The target is a bacterial nuclease, or possibly one domain of it. Its site combines helical surfaces, where hydrophobic and mostly positive charged side chains mingle, with neighbouring loops.

Target sequence: MREKQIEQKLVKEIKKLNGLCLKLTCPGFAGMPDRLILLPTGRIGFVEVKRKGEKPRPIQITRHKLLKSLGFKVYVLDDEKQIKEVIRNILGGDA

Starting antibody Fv: VH: EVQLVQSGAEVKKPGSSVKVSCKASGGSFDDYADSWVRQAPGQGLEWMGVIFPYYDVANYAQKFQGRVTITADESTSTAYMELSSLRSEDTAVYYCARNYYSPLFFESWGQGTLVTVSS VL: NFMLTQPHSVSESPGKTVTISCTRSSGSIGSNSVQWYQQRPGSAPTTVIYEYNKRPSGVPDRFSGSIDSSSNSASLTISGLKTEDEADYYCQSSDISKMAHVFGGGTKLTVL

Predicted starting complex, target first:
């Protein structure tokens, strides 16, 4: 499963929900997640898209920990089947 | 074309709860949301809340927050609305209505369920 | 949290044209699409207009919709009125920021 196919599916699903799935570029601050997700009701999440079975690089892990320490939701996405749960968690359907 | 069939009329006492069902036949399992809309006798339509069954996420009108619970069971294609702490002002016809994410409008409506709250 | 305001009632003769307004209280009418529903007595509503001016399949083209940004309103226009058009009409829009839907108060159309 290719990274681009997973990313395209994510963008499509967010658009269906009237959200924005923005490509995140942070000059001077390496390792930030690929995508910033903005959903109705002020919901925000960060998503790192990887090929199947690929792990985040060490700098990305450091950034993910930083973002989580600030209270933000951060996900690593390497399978289209994960998209449903990622979106559910960002929308606040936390059990 | 999806068809929405609701449970039958109910008579309830003040302070009790009611749970209305809405079963869908046909339609897509993806990209839809089910809303609940009520109409008191001689009055207009009032939106109560929505569920996105695929994501298991519900959202409620502020007026009903704390009294309404909307759930769905995708395996039976059925949505539920439960309204608690019933008052006489809750006497109304309760509709389920389905929208798909695009275009965003209530494409299908259930037949309505009369809930009467009286002593 | 915007409101949609409709006239309580309108009436017109068969064959004539009627326009029902739907005025938005805050924010632009163009920010969120407007739908129109017809409800006959004892029946569930049905859609006659969606996305301001589009008709679902089976709705005759004498039903049309428009918006006017200067009055911050949407309108449902029914030309060639028939007695079967006698019903209540509701406008509806979505508050996307709140994942919520808002209905107008409804307009009773009488065809005399």
């Amino acid at each position: 499963m290719r990274e681009k196919q997973i990313e395209q599916k994510l963008v499509k699903e967010i658009k269906k929900l009237n959200g924005l799935c923005l490509k995140l570029t942070c000059p001077g601050f390496a390792g930030m997640p690929d995508r910033l997700i903005l959903l109705p009701t002020g919901r925000i999440g960060f998503v790192e898209v990887k090929r199947k079975g690929e792990k985040p690089r060490p700098i990305q892990i450091t950034r993910h920990k930083l973002l989580k320490s600030l209270g933000f939701k951060v996900y690593v996405l390497d399978d289209e089947k994960q998209i449903k749960e990622v979106i559910r968690n960002i929308l606040g359907g936390d059990a | 074309e999806v068809q929405l069939v609701q449970s039958g009329a109910e008579v309830k006492k003040p302070g009790s709860s009611v749970k209305v069902s809405c079963k869908a036949s046909g339609g897509s399992f993806d990209d839809y949301a089910d809303s609940w809309v009520r109409q008191a006798p001689g009055q207009g339509l009032e939106w109560m809340g929505v569920i996105f069954p695929y994501y298991d996420v519900a959202n409620y009108a502020q007026k009903f927050q704390g009294r309404v619970t909307i759930t769905a069971d995708e395996s039976t294609s059925t949505a539920y609305m439960e309204l608690s702490s019933l008052r006489s002002e809750d006497t109304a016809v309760y509709y389920c209505a389905r929208n798909y994410y695009s275009p965003l409008f209530f494409e299908s409506w259930g037949q309505g369920t009369l809930v009467t709250v009286s002593s | 949290n915007f409101m949609l305001t409709q006239p309580h009632s309108v009436s017109e003769s068969p064959g004539k044209t009627v326009t029902i307004s739907c005025t938005r209280s805050s924010g632009s009418i163009g920010s969120n699409s407007v739908q129109w529903y017809q409800q006959r007595p004892g029946s569930a509503p049905t859609t006659v207009i969606y996305e301001y001016n589009k008709r679902p399949s089976g709705v005759p083209d004498r039903f049309s919709g428009s918006i006017d940004s200067s009055s911050n309103s949407a309108s449902l226009t029914i030309s060639g009125l028939k007695t079967e058009d006698e019903a209540d009409y509701y406008c509806q829009s979505s508050d996307i920021s709140k994942m919520a839907h808002v209905f107008g108060g409804g307009t009773k159309l009488t065809v005399l």

The prefixes H: and L: mark heavy- and light-chain residues, and unprefixed residues belong to the target. Numbering is sequential along each chain. Initially, the heavy chain meets Glu13, Lys16, Leu17, Lys84, Ile87, Arg88 and Leu91 on the helices, while the light chain meets loop residues Asn18, Pro40 and Thr41. However believable, all structures and binding effects here are computed, not measured.

## Mutant 1

Q: H:Tyr54 lies against Lys84 and makes a backbone hydrogen bond with it, while L:Ile96 touches Asn18 and Pro40. What does H:Tyr54His/L:Ile96Trp do?

A: The modelled interaction gets much weaker, with no reliable pose. Tryptophan may crowd the loops, but either mutation could be responsible.

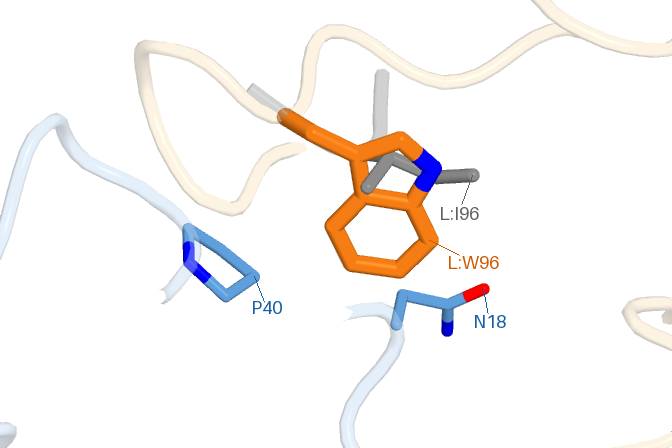
L:Ile96Trp beside Asn18 and Pro40, with the old side chain gray, the new one orange and target residues blue. Dashes in these pictures mark polar contacts in a single prediction; the text goes by what most predictions agree on, which may be fewer bonds.

## Mutant 2

Q: L:Ser97 hydrogen-bonds to Thr41, backbone to backbone. What happens when L:Ser97Thr adds a methyl group?

A: Predicted binding weakens. The bond survives, but H:Tyr55 stops packing against Arg88, so the branched side chain may shift how the antibody sits.

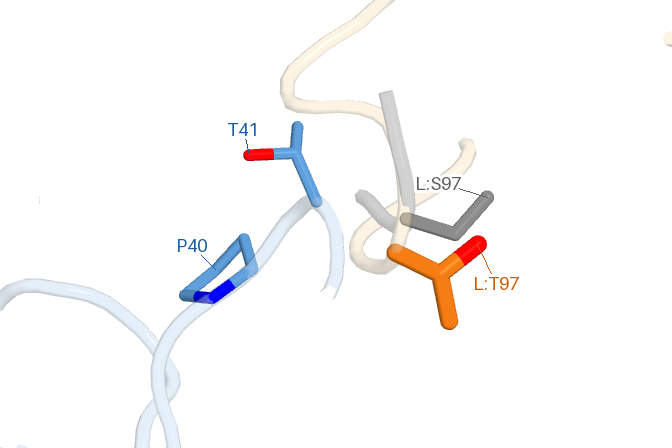
L:Ser97Thr beside Pro40 and Thr41.

## Mutant 3

Q: H:Tyr101 rests on Lys16 and Leu17, and L:Ser97 bonds to Thr41. How does H:Tyr101His/L:Ser97Thr fare?

A: The modelled interaction is far weaker, and the pose is uncertain. L:Ser97Thr cost less alone, suggesting that polar histidine suits the surface around Leu17 poorly.

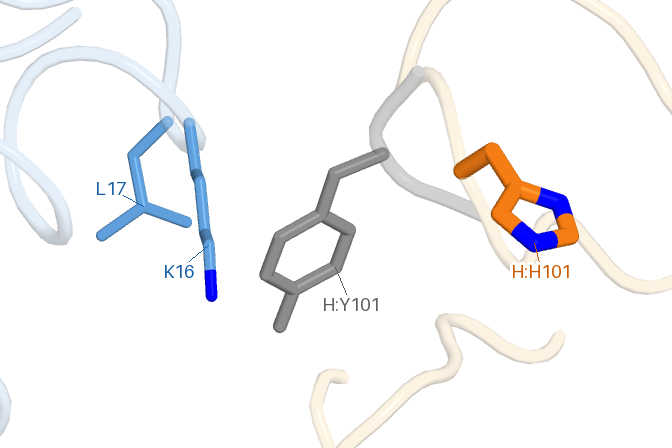
H:Tyr101His laid onto the earlier design's pose, near Lys16 and Leu17.

## Mutant 4

Q: H:Asp31 forms a salt bridge with Lys16, H:Tyr54 meets Lys84, and L:Ile96 and L:Ser97 contact the target loops. What follows from H:Asp31Glu/H:Tyr54Phe/L:Ile96Leu/L:Ser97Thr?

A: Computed binding drops sharply. No dependable pose emerges to explain why, although each replacement chemically resembles the original.

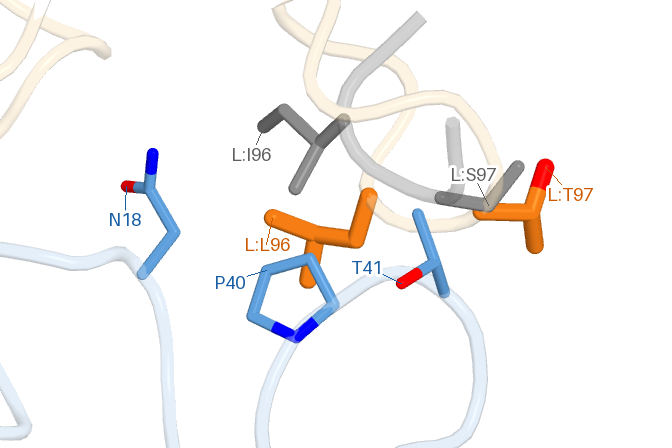
L:Ile96Leu/L:Ser97Thr with Asn18, Pro40 and Thr41.

## Mutant 5

Q: H:Asp56 only grazes Arg88, as L:Lys98 does Thr41. What if H:Asp56Asn/L:Lys98Gln removes both charges?

A: The modelled interaction gets weaker. Both faint contacts persist, so they offer no explanation. Longer-range attraction between aspartate and Arg88 may have been lost.

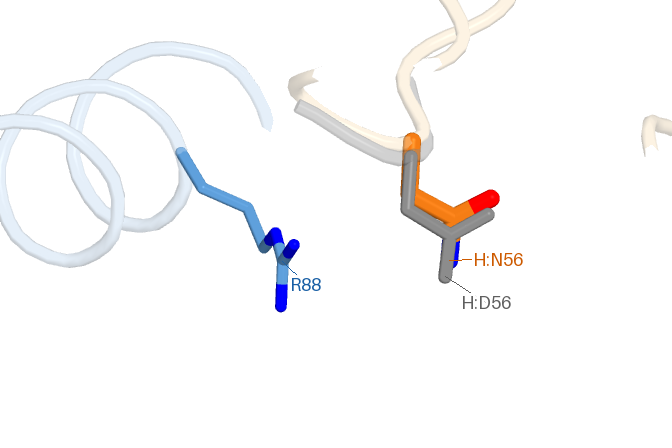
H:Asp56Asn near Arg88.

## Mutant 6

Q: What about H:Asp56Tyr, which replaces that aspartate skimming Arg88 with an aromatic ring?

A: The model gives a weaker interaction, even though tyrosine now lies against Arg88. Both mutants at this position fit the idea that its negative charge is useful.

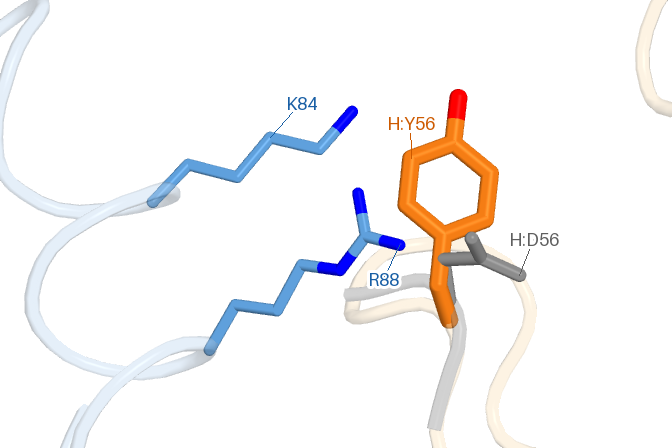
H:Asp56Tyr with Lys84 and Arg88.

## Mutant 7

Q: H:Ser102, in CDR-H3, has no consistent target contact. What comes of removing its side chain with H:Ser102Gly?

A: The modelled interaction gets stronger, and this becomes the best design so far. Glycine brushes Lys16 and Asn18. Its flexibility may help this version of the loop, with H:Pro103 next door, approach the target.

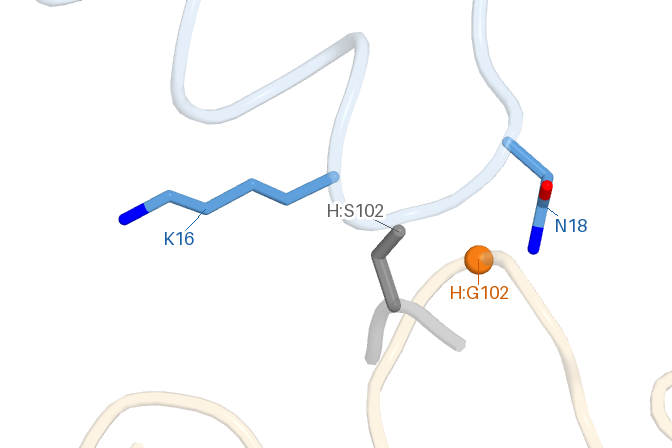
H:Ser102Gly near Lys16 and Asn18.

## Mutant 8

Q: L:Ile96 and L:Met99 together cover Asn18, Pro40 and Thr41. H:Leu104 grazes Asn18, and L:Val34 makes no lasting contact. What does H:Leu104Asn/L:Val34Leu/L:Ile96Asn/L:Met99Gly do?

A: It greatly weakens the modelled interaction. L:Asn96 and L:Gly99 scarcely reach the target, and L:Ser97 loses its Thr41 bond, though H:Tyr54 regains a backbone bond with Lys84. Lost hydrophobic cover over Pro40 is a plausible cause, but no mutation is isolated.

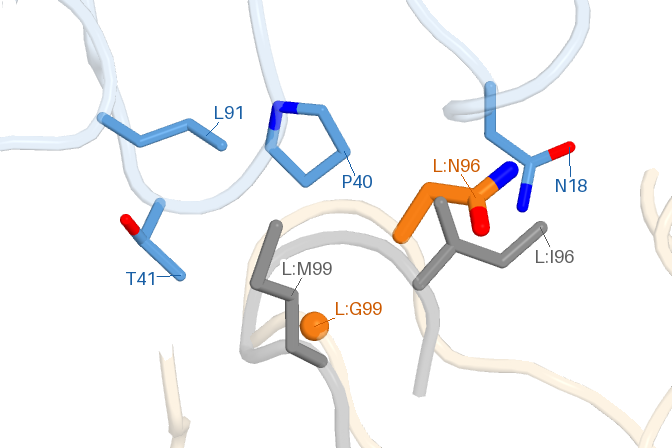
L:Ile96Asn/L:Met99Gly with Asn18, Pro40, Thr41 and Leu91.

## Mutant 9

Q: H:Tyr55 bonds to Glu13 and nestles among Leu17, Lys84, Ile87 and Arg88. H:Tyr54 meets Lys84, H:Tyr101 covers Lys16 and Leu17, and H:Leu104 skims Asn18. How does H:Tyr54Asp/H:Tyr55Glu/H:Tyr101Asp/H:Leu104Val compare?

A: Predicted binding is far weaker, with no trustworthy pose. Despite the positive charges nearby, carboxylates are costly to bury and probably cannot replace rings over hydrophobic residues.

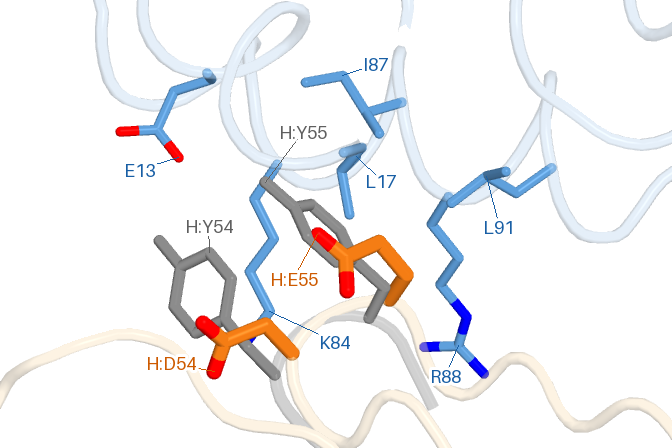
H:Tyr54Asp/H:Tyr55Glu laid onto the earlier design's pose, with Glu13, Leu17, Lys84, Ile87, Arg88 and Leu91.

## Mutant 10

Q: With H:Tyr54 against Lys84 and H:Leu104 just reaching Asn18, what is the effect of H:Tyr54Glu/H:Leu104Asp?

A: A much weaker modelled interaction results, and the antibody cannot be placed reliably. Trading two largely nonpolar side chains for acids may sacrifice packing, though their shares are unknown.

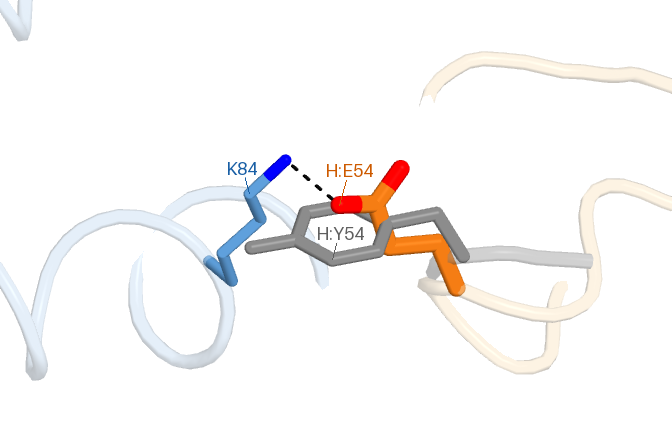
H:Tyr54Glu beside Lys84.

## Mutant 11

Q: H:Phe52 rests on Leu17 and H:Gly102 brushes Lys16 and Asn18, while H:Asn99 and H:Pro103 lack regular contacts. What happens with H:Phe52Leu/H:Asn99Gln/H:Gly102Ser/H:Pro103Asp?

A: The modelled interaction strengthens, and all four mutations are carried forward. The restored H:Ser102 bonds backbone to backbone with Lys16, and H:Leu52 lightly touches Leu17 and Leu91. H:Tyr55 gains packing against Leu91 but loses its Glu13 bond. Removing proline may let CDR-H3 settle differently, although no single mutation can take the credit.

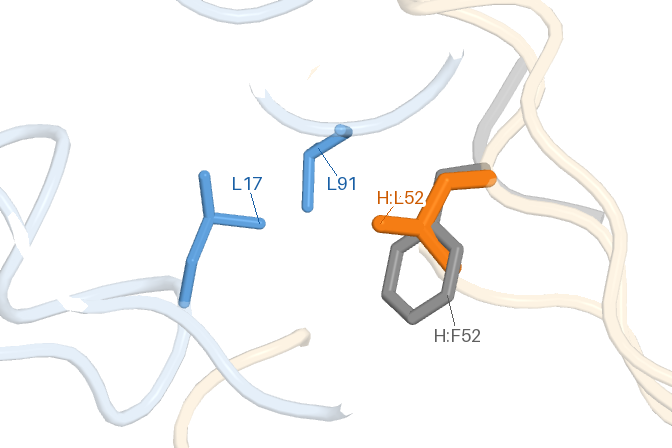
H:Phe52Leu with Leu17 and Leu91.

## Mutant 12

Q: H:Tyr101 now touches Leu17 and makes a backbone hydrogen bond with Asn18, while H:Asp30 has no steady target partner. Where does H:Asp30Asn/H:Tyr101Leu lead?

A: To a stronger modelled interaction, so both mutations join the best design so far. H:Leu101 lies against Lys16 and Leu17, and H:Ser102 gains packing against Lys16 as H:Asp31 loses it. Leucine may fit these aliphatic side chains better, but H:Asn30, still without a regular contact, could also contribute.

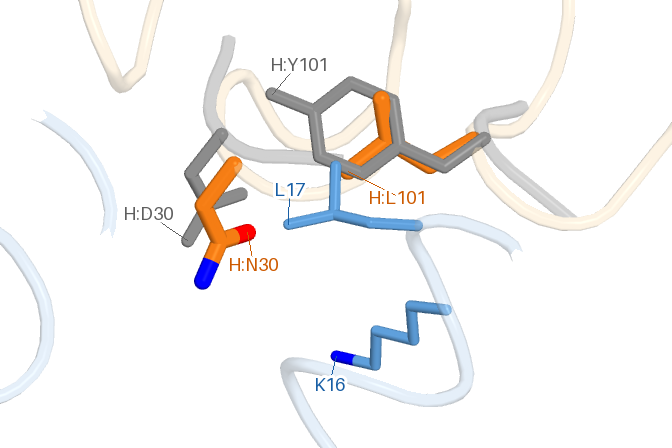
H:Asp30Asn/H:Tyr101Leu with Lys16 and Leu17.

## Mutant 13

Q: H:Ser102 now packs against Lys16 and bonds to its backbone. What does H:Ser102Gly do in this setting?

A: The modelled interaction is essentially unchanged, and serine stays. Glycine loses the packing but keeps the bond, which needs no side chain. Its earlier advantage probably depended on the surrounding sequence.

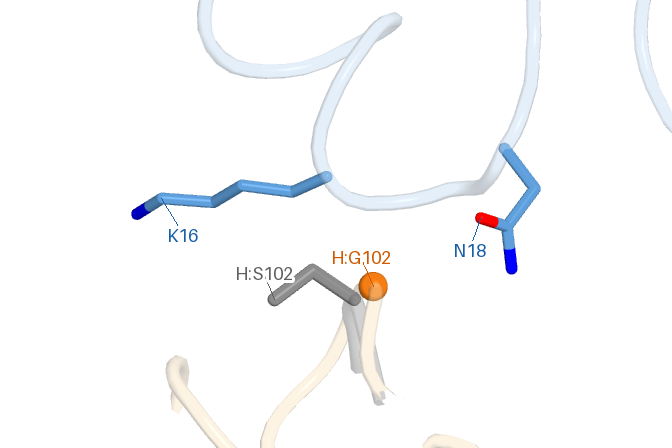
H:Ser102Gly beside Lys16 and Asn18.

## Mutant 14

Q: H:Tyr54 leans on Lys84, and L:Lys98 hardly reaches Thr41. How does H:Tyr54Asp/L:Lys98Leu turn out?

A: Computed binding becomes much weaker. H:Asp54 keeps the Lys84 contact and adds a salt bridge, H:Asp31 regains packing against Lys16, and L:Leu98 has no stable contact. Meanwhile H:Leu101 leaves Leu17, and H:Ser102 loses its hold on Lys16. These CDR-H3 losses may outweigh the new charge pair, whichever mutation causes them.

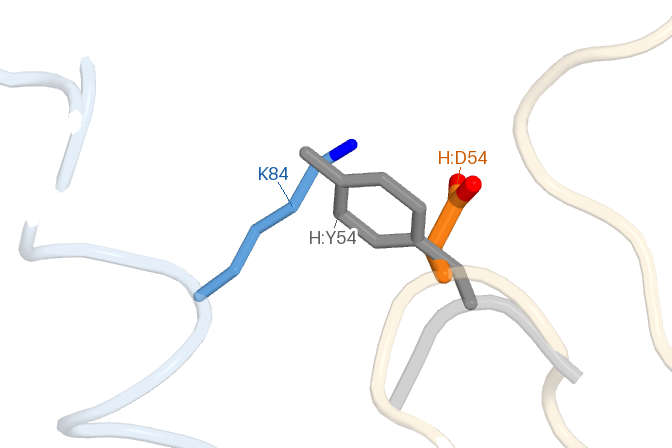
H:Tyr54Asp beside Lys84.

## Mutant 15

Q: H:Asp31, in CDR-H1, forms a salt bridge with Lys16. What does H:Asp31Tyr bring?

A: The modelled interaction weakens greatly. Tyrosine hydrogen-bonds to Glu13 and packs against both Glu13 and Lys16, but the salt bridge goes, along with the H:Leu101 packing and the H:Ser102 backbone bond. The bulky ring seems to compete with CDR-H3 around Lys16.

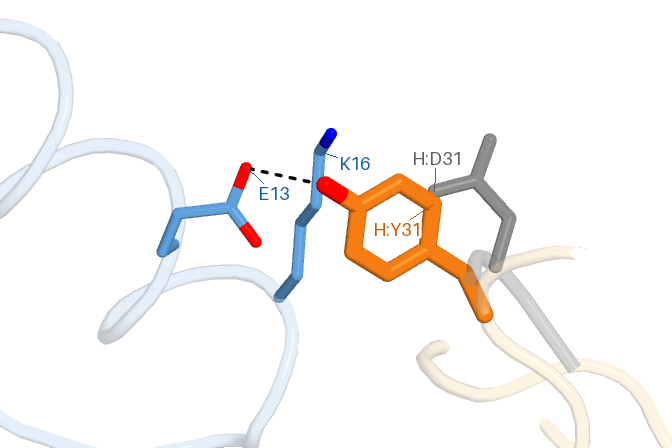
H:Asp31Tyr with Glu13 and Lys16.

## Mutant 16

Q: H:Leu52 skims Leu17 and Leu91, H:Leu101 covers Lys16 and Leu17, L:Ile96 rests on Pro40, and L:Ser97 bonds to Thr41. What of H:Leu52Val/H:Leu101Ile/L:Ile96Leu/L:Ser97Asn?

A: The interaction is much weaker in the model. H:Ile101 keeps both partners, H:Val52 only grazes Leu17, and L:Leu96 shifts to Asn18. L:Asn97 lacks the Thr41 bond, and H:Ser102 loses its bond and packing with Lys16. Altered side-chain shapes may jointly misalign the two backbone pairings.

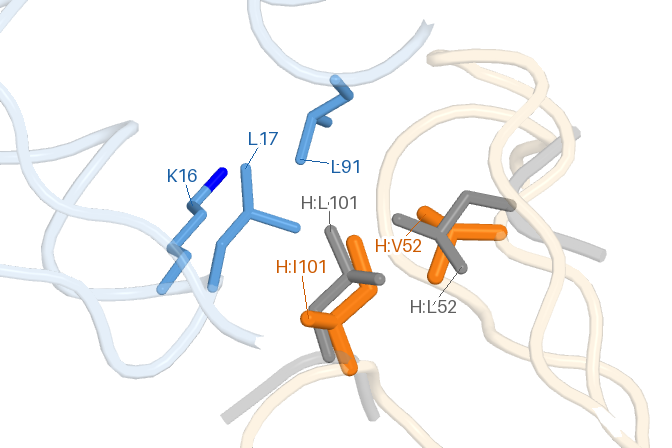
H:Leu52Val/H:Leu101Ile with Lys16, Leu17 and Leu91.

## The final design

Mutant 12 is the best overall, with a far stronger modelled interaction than the start. It carries H:Asp30Asn/H:Phe52Leu/H:Asn99Gln/H:Tyr101Leu/H:Pro103Asp and an unchanged light chain, and its interface is predicted with confidence.

Final sequences: VH: EVQLVQSGAEVKKPGSSVKVSCKASGGSFNDYADSWVRQAPGQGLEWMGVILPYYDVANYAQKFQGRVTITADESTSTAYMELSSLRSEDTAVYYCARQYLSDLFFESWGQGTLVTVSS VL: NFMLTQPHSVSESPGKTVTISCTRSSGSIGSNSVQWYQQRPGSAPTTVIYEYNKRPSGVPDRFSGSIDSSSNSASLTISGLKTEDEADYYCQSSDISKMAHVFGGGTKLTVL

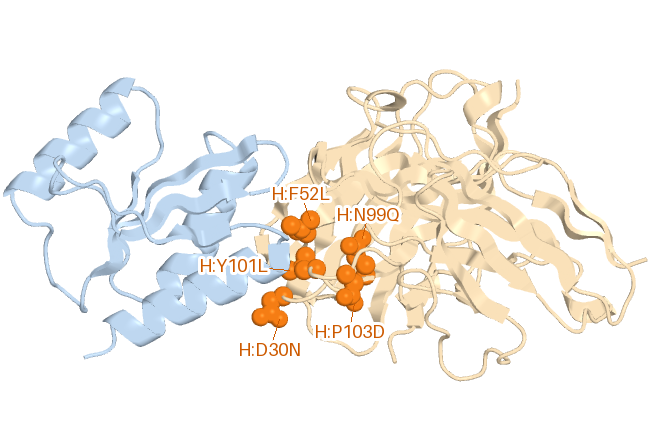
The whole final complex, with the target pale blue, the binder pale orange and side chains that differ from the start as orange spheres.

## What this target wants

The predictions favor nonpolar packing supported by backbone hydrogen bonds and a few acids. On the helices, aromatic H:Tyr55 spans Leu17, Lys84, Ile87 and Arg88, and bonds to Glu13 in the final model. H:Tyr54 covers Lys84, H:Val57 covers Leu91, and aliphatic H:Leu101 lies on Lys16 and Leu17. On the loops, hydrophobic L:Ile96 and L:Met99 cover Pro40.

Small residues suit the backbone pairings: serine or glycine at H:102 opposite Lys16, and serine at L:97 opposite Thr41. H:Asp31 and the framework residue H:Glu74 form salt bridges with Lys16 and Lys84 respectively, and H:Asp56 appears worth keeping near Arg88.

The predictions disfavor mutants that replace packing residues with acidic or small polar ones, put a bulky ring at H:31, or disturb CDR-L3, though much of this evidence comes from combined mutations. A new contact is not expected to help if it costs the backbone bond to Lys16 or Thr41.